# Nanobody changes at the interface with a WYL domain-containing protein

The target is a WYL domain-containing protein from a Chloroflexota bacterium.

Target sequence: MPTIRSKADYEYCLLEILRDARGRVSRVQVYRDFERRYYSSVGGEERTGSSHGGTGPPKWQRGLDDAARRLIINRKVYAPDEDSLEIV

Starting nanobody, numbered sequentially rather than by an antibody scheme: QVQLQESGGGLVQAGGSLRLSCAASGYDISGVLVGWYRQAPGKEREFVAAIDKDGDTNYADSVKGRFTISRDNAKNTVYLQMNSLKPEDTAVYYCAALIGPGFGRAYWGQGTQVTVSS

Backbone model:
């Protein structure tokens, strides 16, 4: 079973979510859709907290945020504001 | 407050090299995703290269193998080494940084002109 862990894995998943949405998607909706589609494939480390000491939001949420930022700067994804995305 | 200043542009003959600098002030960009863009007259601004917080890089196909983005955190500066320059590389080059909560906001420099003569 493929494990979602790498930067490329998160970028792939995010692009699939945005393509299927056919419009503007909030950051919260991105997390919800990712969890629904891919959580069973998320590695154990990526399910742990992202803050010092393993607390805070799961690492997979940070993985998605970082993937979004990379795709925004590469102009493959548009961010009309700090909490929304849509496919270019 | 947050300011980005590009430098290092100029006139160079085809096949030559230039190194652009993007110096930041008012904010520590050591952990910040930074990109280079360019805009030729009459064209849309296009992506050139980016470097993320981990030092991983990404390039537009048109510049792969010729351009190298790098970061010097001690100088709060990001560089673009441009080798094997072509007339098609002629443009104003801008750096941008994604800063702030959520997905961030883009902060842009004023740009530096690069002109490549044939």
């Amino acid at each position: 079973m493929p494990t979602i862990r790498s930067k490329a894995d998160y970028e792939y998943c995010l692009l699939e979510i945005l393509r299927d949405a056919r419009g503007r998607v909030s950051r919260v909706q991105v997390y919800r859709d990712f969890e629904r589609r891919y959580y069973s494939s998320v590695g154990g480390e990526e399910r742990t907290g992202s803050s010092h000491g393993g607390t805070g939001p799961p690492k997979w949420q940070r993985g998605l945020d970082d993937a979004a930022r990379r795709l925004i700067i590469n102009r493959k994804v548009y961010a009309p504001d700090e909490d929304s995305l849509e496919i270019v | 407050q947050v300011q980005l200043q590009e430098s290092g542009g100029g006139l160079v003959q085809a096949g030559g090299s230039l190194r652009l600098s993007c110096a930041a002030s008012g904010y520590d960009i050591s952990g910040v995703l930074v990109g280079w863009y360019r805009q030729a007259p009459g064209k849309e601004r296009e992506f050139v290269a980016a470097i993320d917080k981990d030092g991983d890089t990404n390039y537009a196909d048109s510049v792969k193998g010729r351009f190298t983005i790098s970061r010097d955190n001690a100088k709060n500066t990001v560089y673009l080494q441009m080798n094997s320059l072509k007339p098609e590389d002629t443009a104003v080059y801008y750096c941008a940084a994604l800063i702030g909560p959520g997905f961030g906001r883009a902060y842009w420099g004023q740009g530096t002109q690069v002109t490549v003569s044939s």

All structures and effects on binding described here are computed predictions, not laboratory measurements.

## CDR2 and CDR3 along the target's charged surface

The first trial changes binder aspartate 52 to threonine. In the parent, meaning the best design so far, this CDR2 residue forms a salt bridge with target Lys7. The variant is predicted to be a much poorer binder and is not carried forward. Its position on the target cannot be modelled reliably. Threonine is neutral and branches close to the backbone, so it probably cannot replace a carboxylate beside the positive lysine.

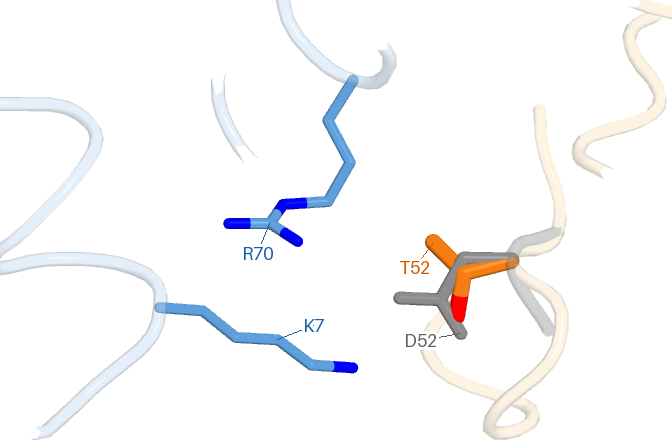
Aspartate 52 to threonine, overlaid on the parent's pose near target Lys7 and Arg70, with the old side chain in gray, the new one in orange and target residues in blue. In every panel, a dashed line is a polar contact in that particular model; only those that persist from model to model count as bonds in the text.

The next trial changes leucine 98 to phenylalanine in CDR3, where the leucine rests against target Arg69, Ile72 and Ile73. The variant is expected to bind much less strongly than the parent, and leucine stays. No dependable arrangement of the complex emerges. Both side chains are hydrophobic, which suggests a problem of shape: a rigid ring may not fit where leucine meets the target helix.

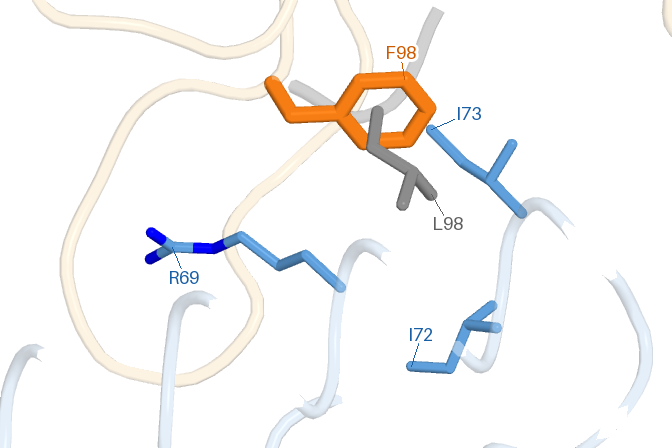
Leucine 98 to phenylalanine, with target Arg69, Ile72 and Ile73.

Changing aspartate 52 to glutamate lengthens the binder side chain that pairs with target Lys7. The predicted effect on binding is detrimental, so the parent stands. Glu52 forms salt bridges with both Lys7 and Arg70 of the target, but binder Lys53 now lies close to the like charge of target Arg69. Binder Arg45 and Asn58 lose their hydrogen bonds to target Arg75 and Asn74, respectively, and binder Phe47 leaves target Ile73. The charge seems suitable, but the extra length may shift the nanobody at a cost to more distant contacts.

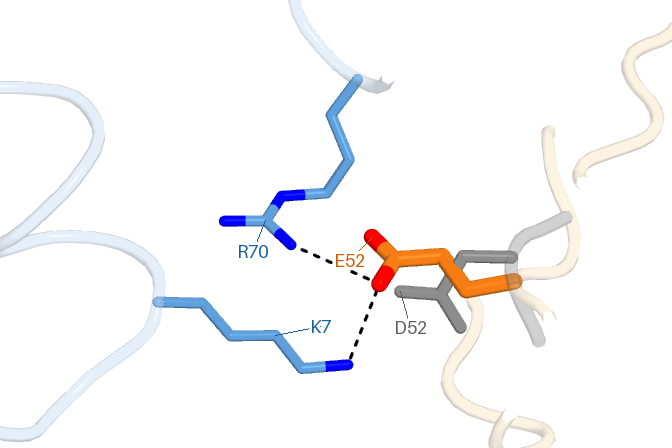
Aspartate 52 to glutamate, with target Lys7 and Arg70.

Binder Asp54, also in CDR2, forms its own salt bridge with target Lys7. When aspartate 54 is changed to glutamate, the predicted affinity stays about where it was, and the change is not adopted. Glu54 keeps the bridge while coming near the negative charge of target Asp66. This position apparently has room for a longer acid but gains nothing from it.

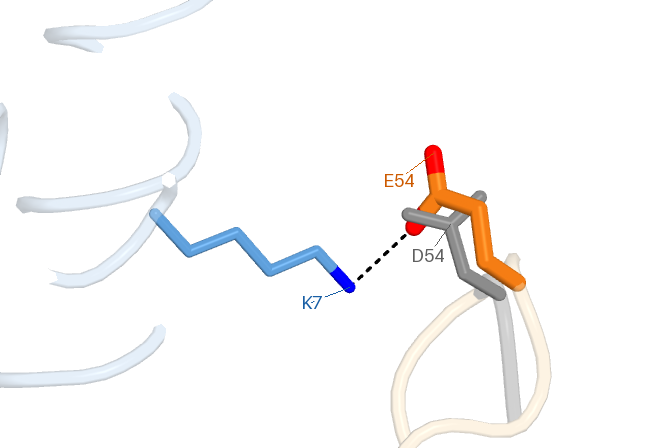
Aspartate 54 to glutamate, with target Lys7.

The following trial changes glycine 104 to lysine in CDR3, where the glycine only grazes target Glu82. The model makes this a far poorer binder than the parent, and glycine is retained. Lys104 lies against target Ala79 and Asp81 and hydrogen-bonds to the Ala79 backbone, while its own backbone bonds to Glu82. Elsewhere, binder Leu33 loses target Arg70, binder Leu98 loses target Ile72, and the backbone of binder Arg45 no longer bonds to target Arg75. Although a positive charge looks suited to this acidic loop, making room for the side chain appears to disturb the wider interface.

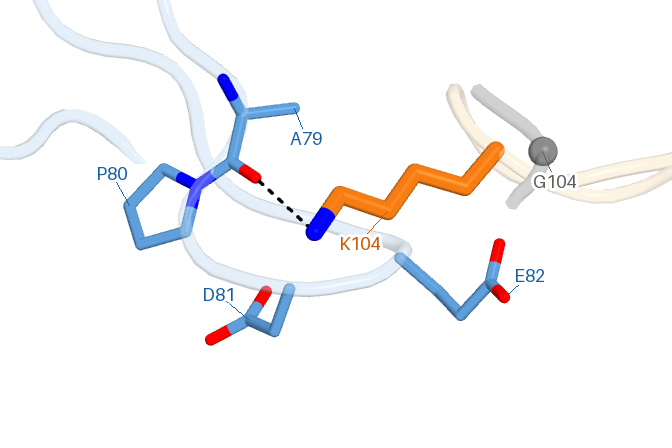
Lysine in place of glycine 104, with target Ala79, Pro80, Asp81 and Glu82.

Changing aspartate 52 to tyrosine puts an aromatic ring in place of the binder's carboxylate beside target Lys7. Computed binding is much weaker than the parent's, and the variant is set aside. Tyr52 leans on target Arg70 and hydrogen-bonds to target Asn74, but the salt bridge is gone. Binder Leu33 also loses target Ile73, and the bond from binder Arg45 to target Arg75 disappears. The ring's new contacts probably do not repay the lost charge and the added bulk.

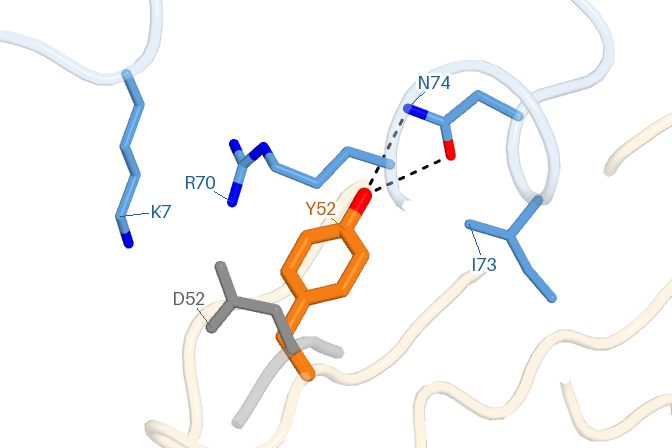
Aspartate 52 to tyrosine, with target Lys7, Arg70, Ile73 and Asn74.

## Around target Lys7 and Glu82

Binder Asp56 is another CDR2 acid that forms a salt bridge with target Lys7, and this trial changes aspartate 56 to isoleucine. The modelled effect is strongly detrimental, leaving the parent in place. The variant has no well-defined position on the target. A branched, wholly nonpolar side chain may suit this polar spot poorly, though there are no reliable contacts to confirm that.

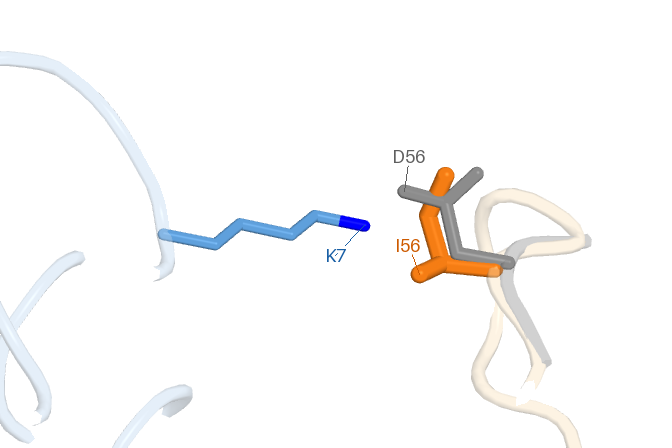
Aspartate 56 to isoleucine, overlaid on the parent's pose beside target Lys7.

Changing aspartate 56 to arginine reverses the charge that the binder presents to target Lys7. Predicted affinity drops sharply, and the change is discarded. The model does not settle on a trustworthy complex. Repulsion between the arginine and the target's lysine is a plausible cause.

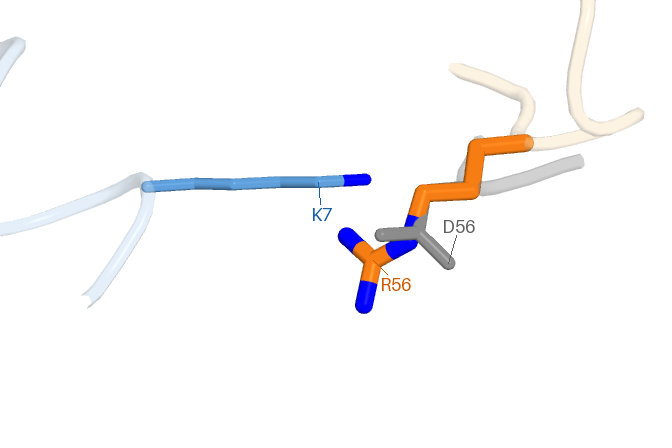
Aspartate 56 to arginine, with target Lys7.

In CDR3, glycine 104 is changed to tyrosine, adding a ring where the binder has only a faint contact with target Glu82. The result is likely a much poorer binder, so the parent is kept. How this variant sits on the target is uncertain. Since lysine and tyrosine both fare badly despite their different chemistry, the loop may need glycine's small size or backbone freedom.

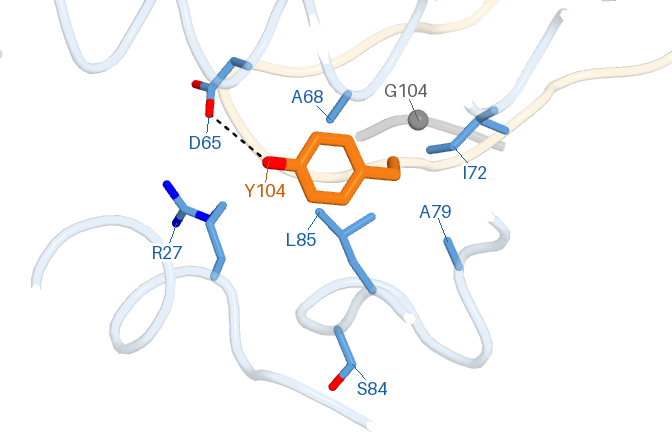
Glycine 104 to tyrosine, with target residues including Arg27, Ile72, Ala79 and Leu85.

The next trial changes aspartate 56 to phenylalanine, removing that binder residue's salt bridge to target Lys7. The variant is predicted to bind far less strongly and is not retained. No credible binding arrangement is found. A ring with no polar group may be a poor partner for the charged surface in this parent, but the cause remains uncertain.

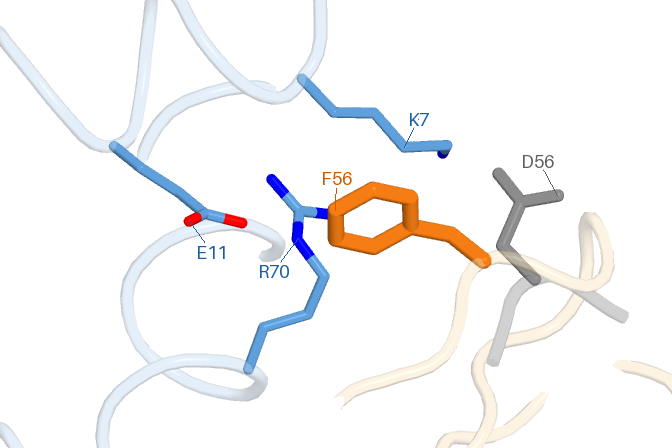
Aspartate 56 to phenylalanine, with target Lys7, Glu11 and Arg70.

Changing aspartate 52 to asparagine keeps the size of the binder residue paired with target Lys7 but removes its charge. The computed effect on binding is severely detrimental, and aspartate stays. The placement of the nanobody is again unreliable. Threonine, tyrosine and asparagine all cost more than glutamate does, which suggests that negative charge matters most here and that aspartate's shorter reach fits best.

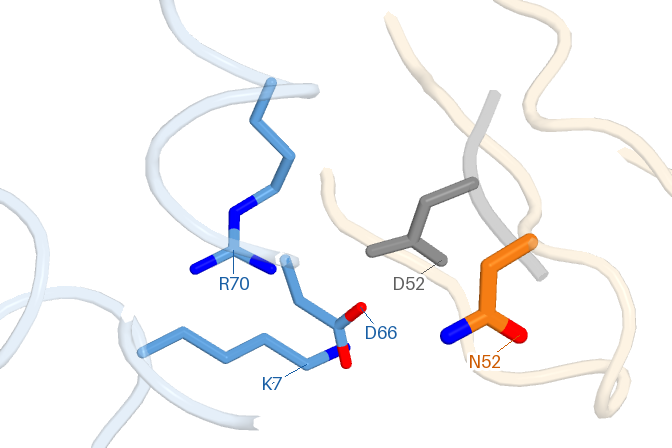
Aspartate 52 to asparagine, with target Lys7, Asp66 and Arg70.

## CDR1, CDR2 and the target helix around Arg70

Binder Leu33 in CDR1 sits against target Arg69, Arg70 and Ile73. With leucine 33 changed to proline, the predicted affinity rises, and this variant becomes the parent. Pro33 keeps Arg69 and Ile73, while contact with Arg70 passes to binder Asp52. Binder Phe47 gains target Arg75, although it and binder Tyr37 no longer pack against Ile73, and binder Asn58 loses its hydrogen bond to target Asn74. With both gains and losses, the contacts do not clearly explain the result. The compact proline may stiffen CDR1 or let the nanobody settle better against the helix.

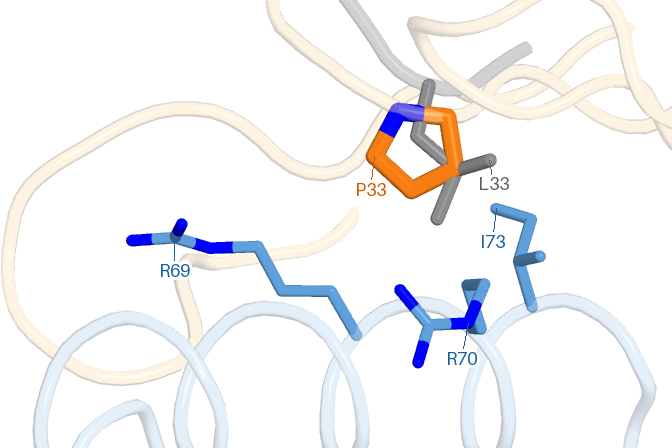
Leucine 33 to proline, with target Arg69, Arg70 and Ile73.

In the Pro33 parent, aspartate 56 is changed to tyrosine, replacing a salt bridge to target Lys7. The variant is likely on par with the parent and is not carried forward. Tyr56 lies against target Lys7 and Arg70, and binder Asp52 gains a salt bridge to Arg70. Binder Phe47 regains target Ile73, and binder Pro101 takes up packing against target Glu82 as binder Arg105 gives it up.

A negative charge at position 56 is therefore not always required, and these new contacts may offset its loss. The contrast with phenylalanine could reflect the hydroxyl group or the different parent, and the trials do not separate the two.

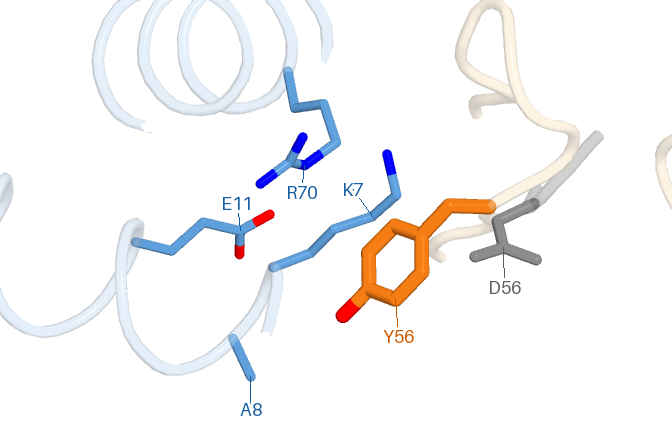
Aspartate 56 to tyrosine, with target Lys7, Ala8, Glu11 and Arg70.

The following trial changes proline 33 to lysine, at the binder's contact with target Arg69 and Ile73. The variant is expected to bind much more weakly than the parent, so proline remains. The prediction gives no clear picture of the complex. Lysine would bring a long, positive side chain close to target Arg69 and Arg70, a spot that seems better served by a compact nonpolar one.

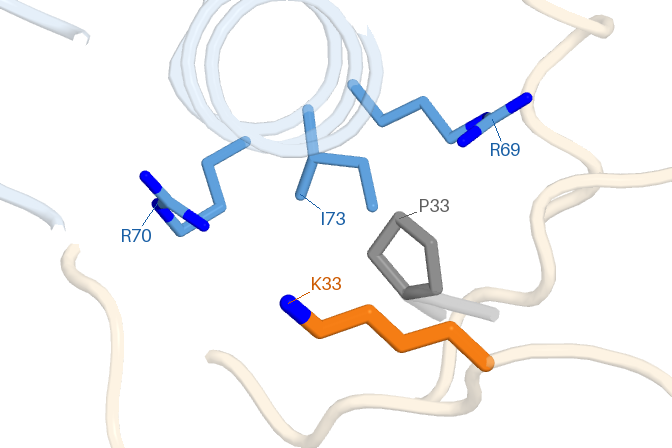
Proline 33 to lysine, with target Arg69, Arg70 and Ile73.

## CDR3 and the target loop around Glu82

Binder Arg105 lies against target Glu82 and forms a salt bridge with it. Changing arginine 105 to lysine has a roughly neutral predicted effect, and the parent keeps arginine. Lys105 still touches Glu82 but makes no salt bridge. That particular bridge thus appears to add little, at least while the side chain stays positive.

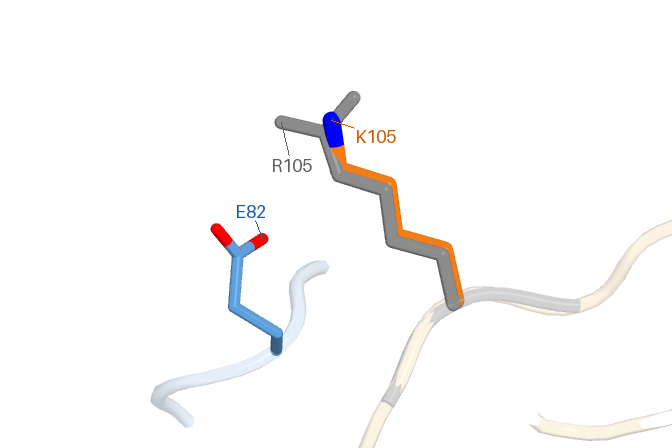
Arginine 105 to lysine, with target Glu82.

The next trial changes phenylalanine 103 to tyrosine. The binder's ring sits among target Arg27, Asp65, Ala68 and the loop from Glu82 to Leu85, and the backbones of residue 103 and Glu82 share a hydrogen bond. Modelled affinity moves upward, making this variant the new parent. Tyr103 preserves those contacts and also reaches target Ile72. The backbone of binder Gly100 gains a hydrogen bond to target Arg69, while binder Arg105 packs less closely against Glu82. The hydroxyl may suit a pocket bordered by charged residues, but it has no identified hydrogen bond, so better seating of CDR3 is a likelier explanation.

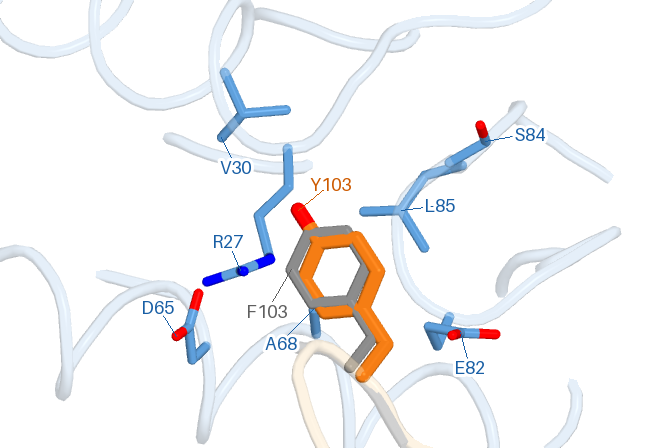
Phenylalanine 103 to tyrosine, with target residues including Arg27, Asp65, Ala68, Glu82 and Leu85.

Changing tyrosine 103 to leucine takes the binder's ring out of that pocket, between target Arg27, Asp65, Ala68, Ile72 and the Glu82 loop. The variant is predicted to be a poorer binder, and tyrosine is retained. Leu103 still touches target Arg27, Ile72, Glu82 and Leu85 and keeps the backbone hydrogen bond, but it no longer reaches Asp65, Ala68, Asp83 or Ser84. The bond between binder Gly100 and target Arg69 is also lost. Leucine probably fills too little of a space that either aromatic ring spans.

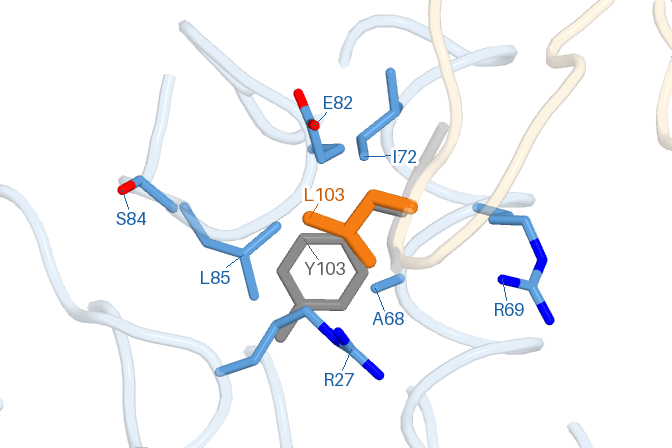
Tyrosine 103 to leucine, with target residues including Arg27, Ala68, Ile72, Glu82 and Leu85.

## The whole interface

The best design overall carries leucine 33 to proline and phenylalanine 103 to tyrosine. It is predicted to bind much better than the starting nanobody, and its interface is modelled with confidence.

Final sequence: QVQLQESGGGLVQAGGSLRLSCAASGYDISGVPVGWYRQAPGKEREFVAAIDKDGDTNYADSVKGRFTISRDNAKNTVYLQMNSLKPEDTAVYYCAALIGPGYGRAYWGQGTQVTVSS

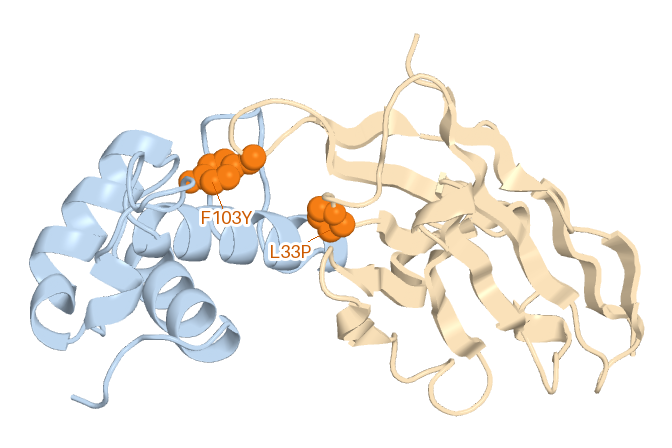
The final complex, with the target in pale blue, the binder in pale orange and the side chains that differ from the start as orange spheres.

Facing target Lys7, the predictions favor an acidic CDR2. Binder position 52 does best with aspartate, and position 54 accepts either acid. Position 56 takes aspartate or, in the Pro33 design, tyrosine. Nearby, binder Lys53 pairs with target Asp66, although no trial tests its importance.

Against the helix bearing target Arg69, Ile72 and Ile73, the predictions favor modestly sized nonpolar side chains: proline at binder position 33 and leucine at 98. Binder Tyr37, Phe47, Ala50 and Asn58, also untested, extend the contact across target Ile73 to Arg75.

For the pocket beside target Glu82, the predictions favor an aromatic ring at binder position 103, preferably tyrosine, followed by glycine at 104 and either arginine or lysine at 105. They disfavor a neutral residue at 52, lysine at 33, phenylalanine at 98, leucine at 103, bulky side chains at 104 and, as tested in the starting design, isoleucine, phenylalanine or arginine at 56.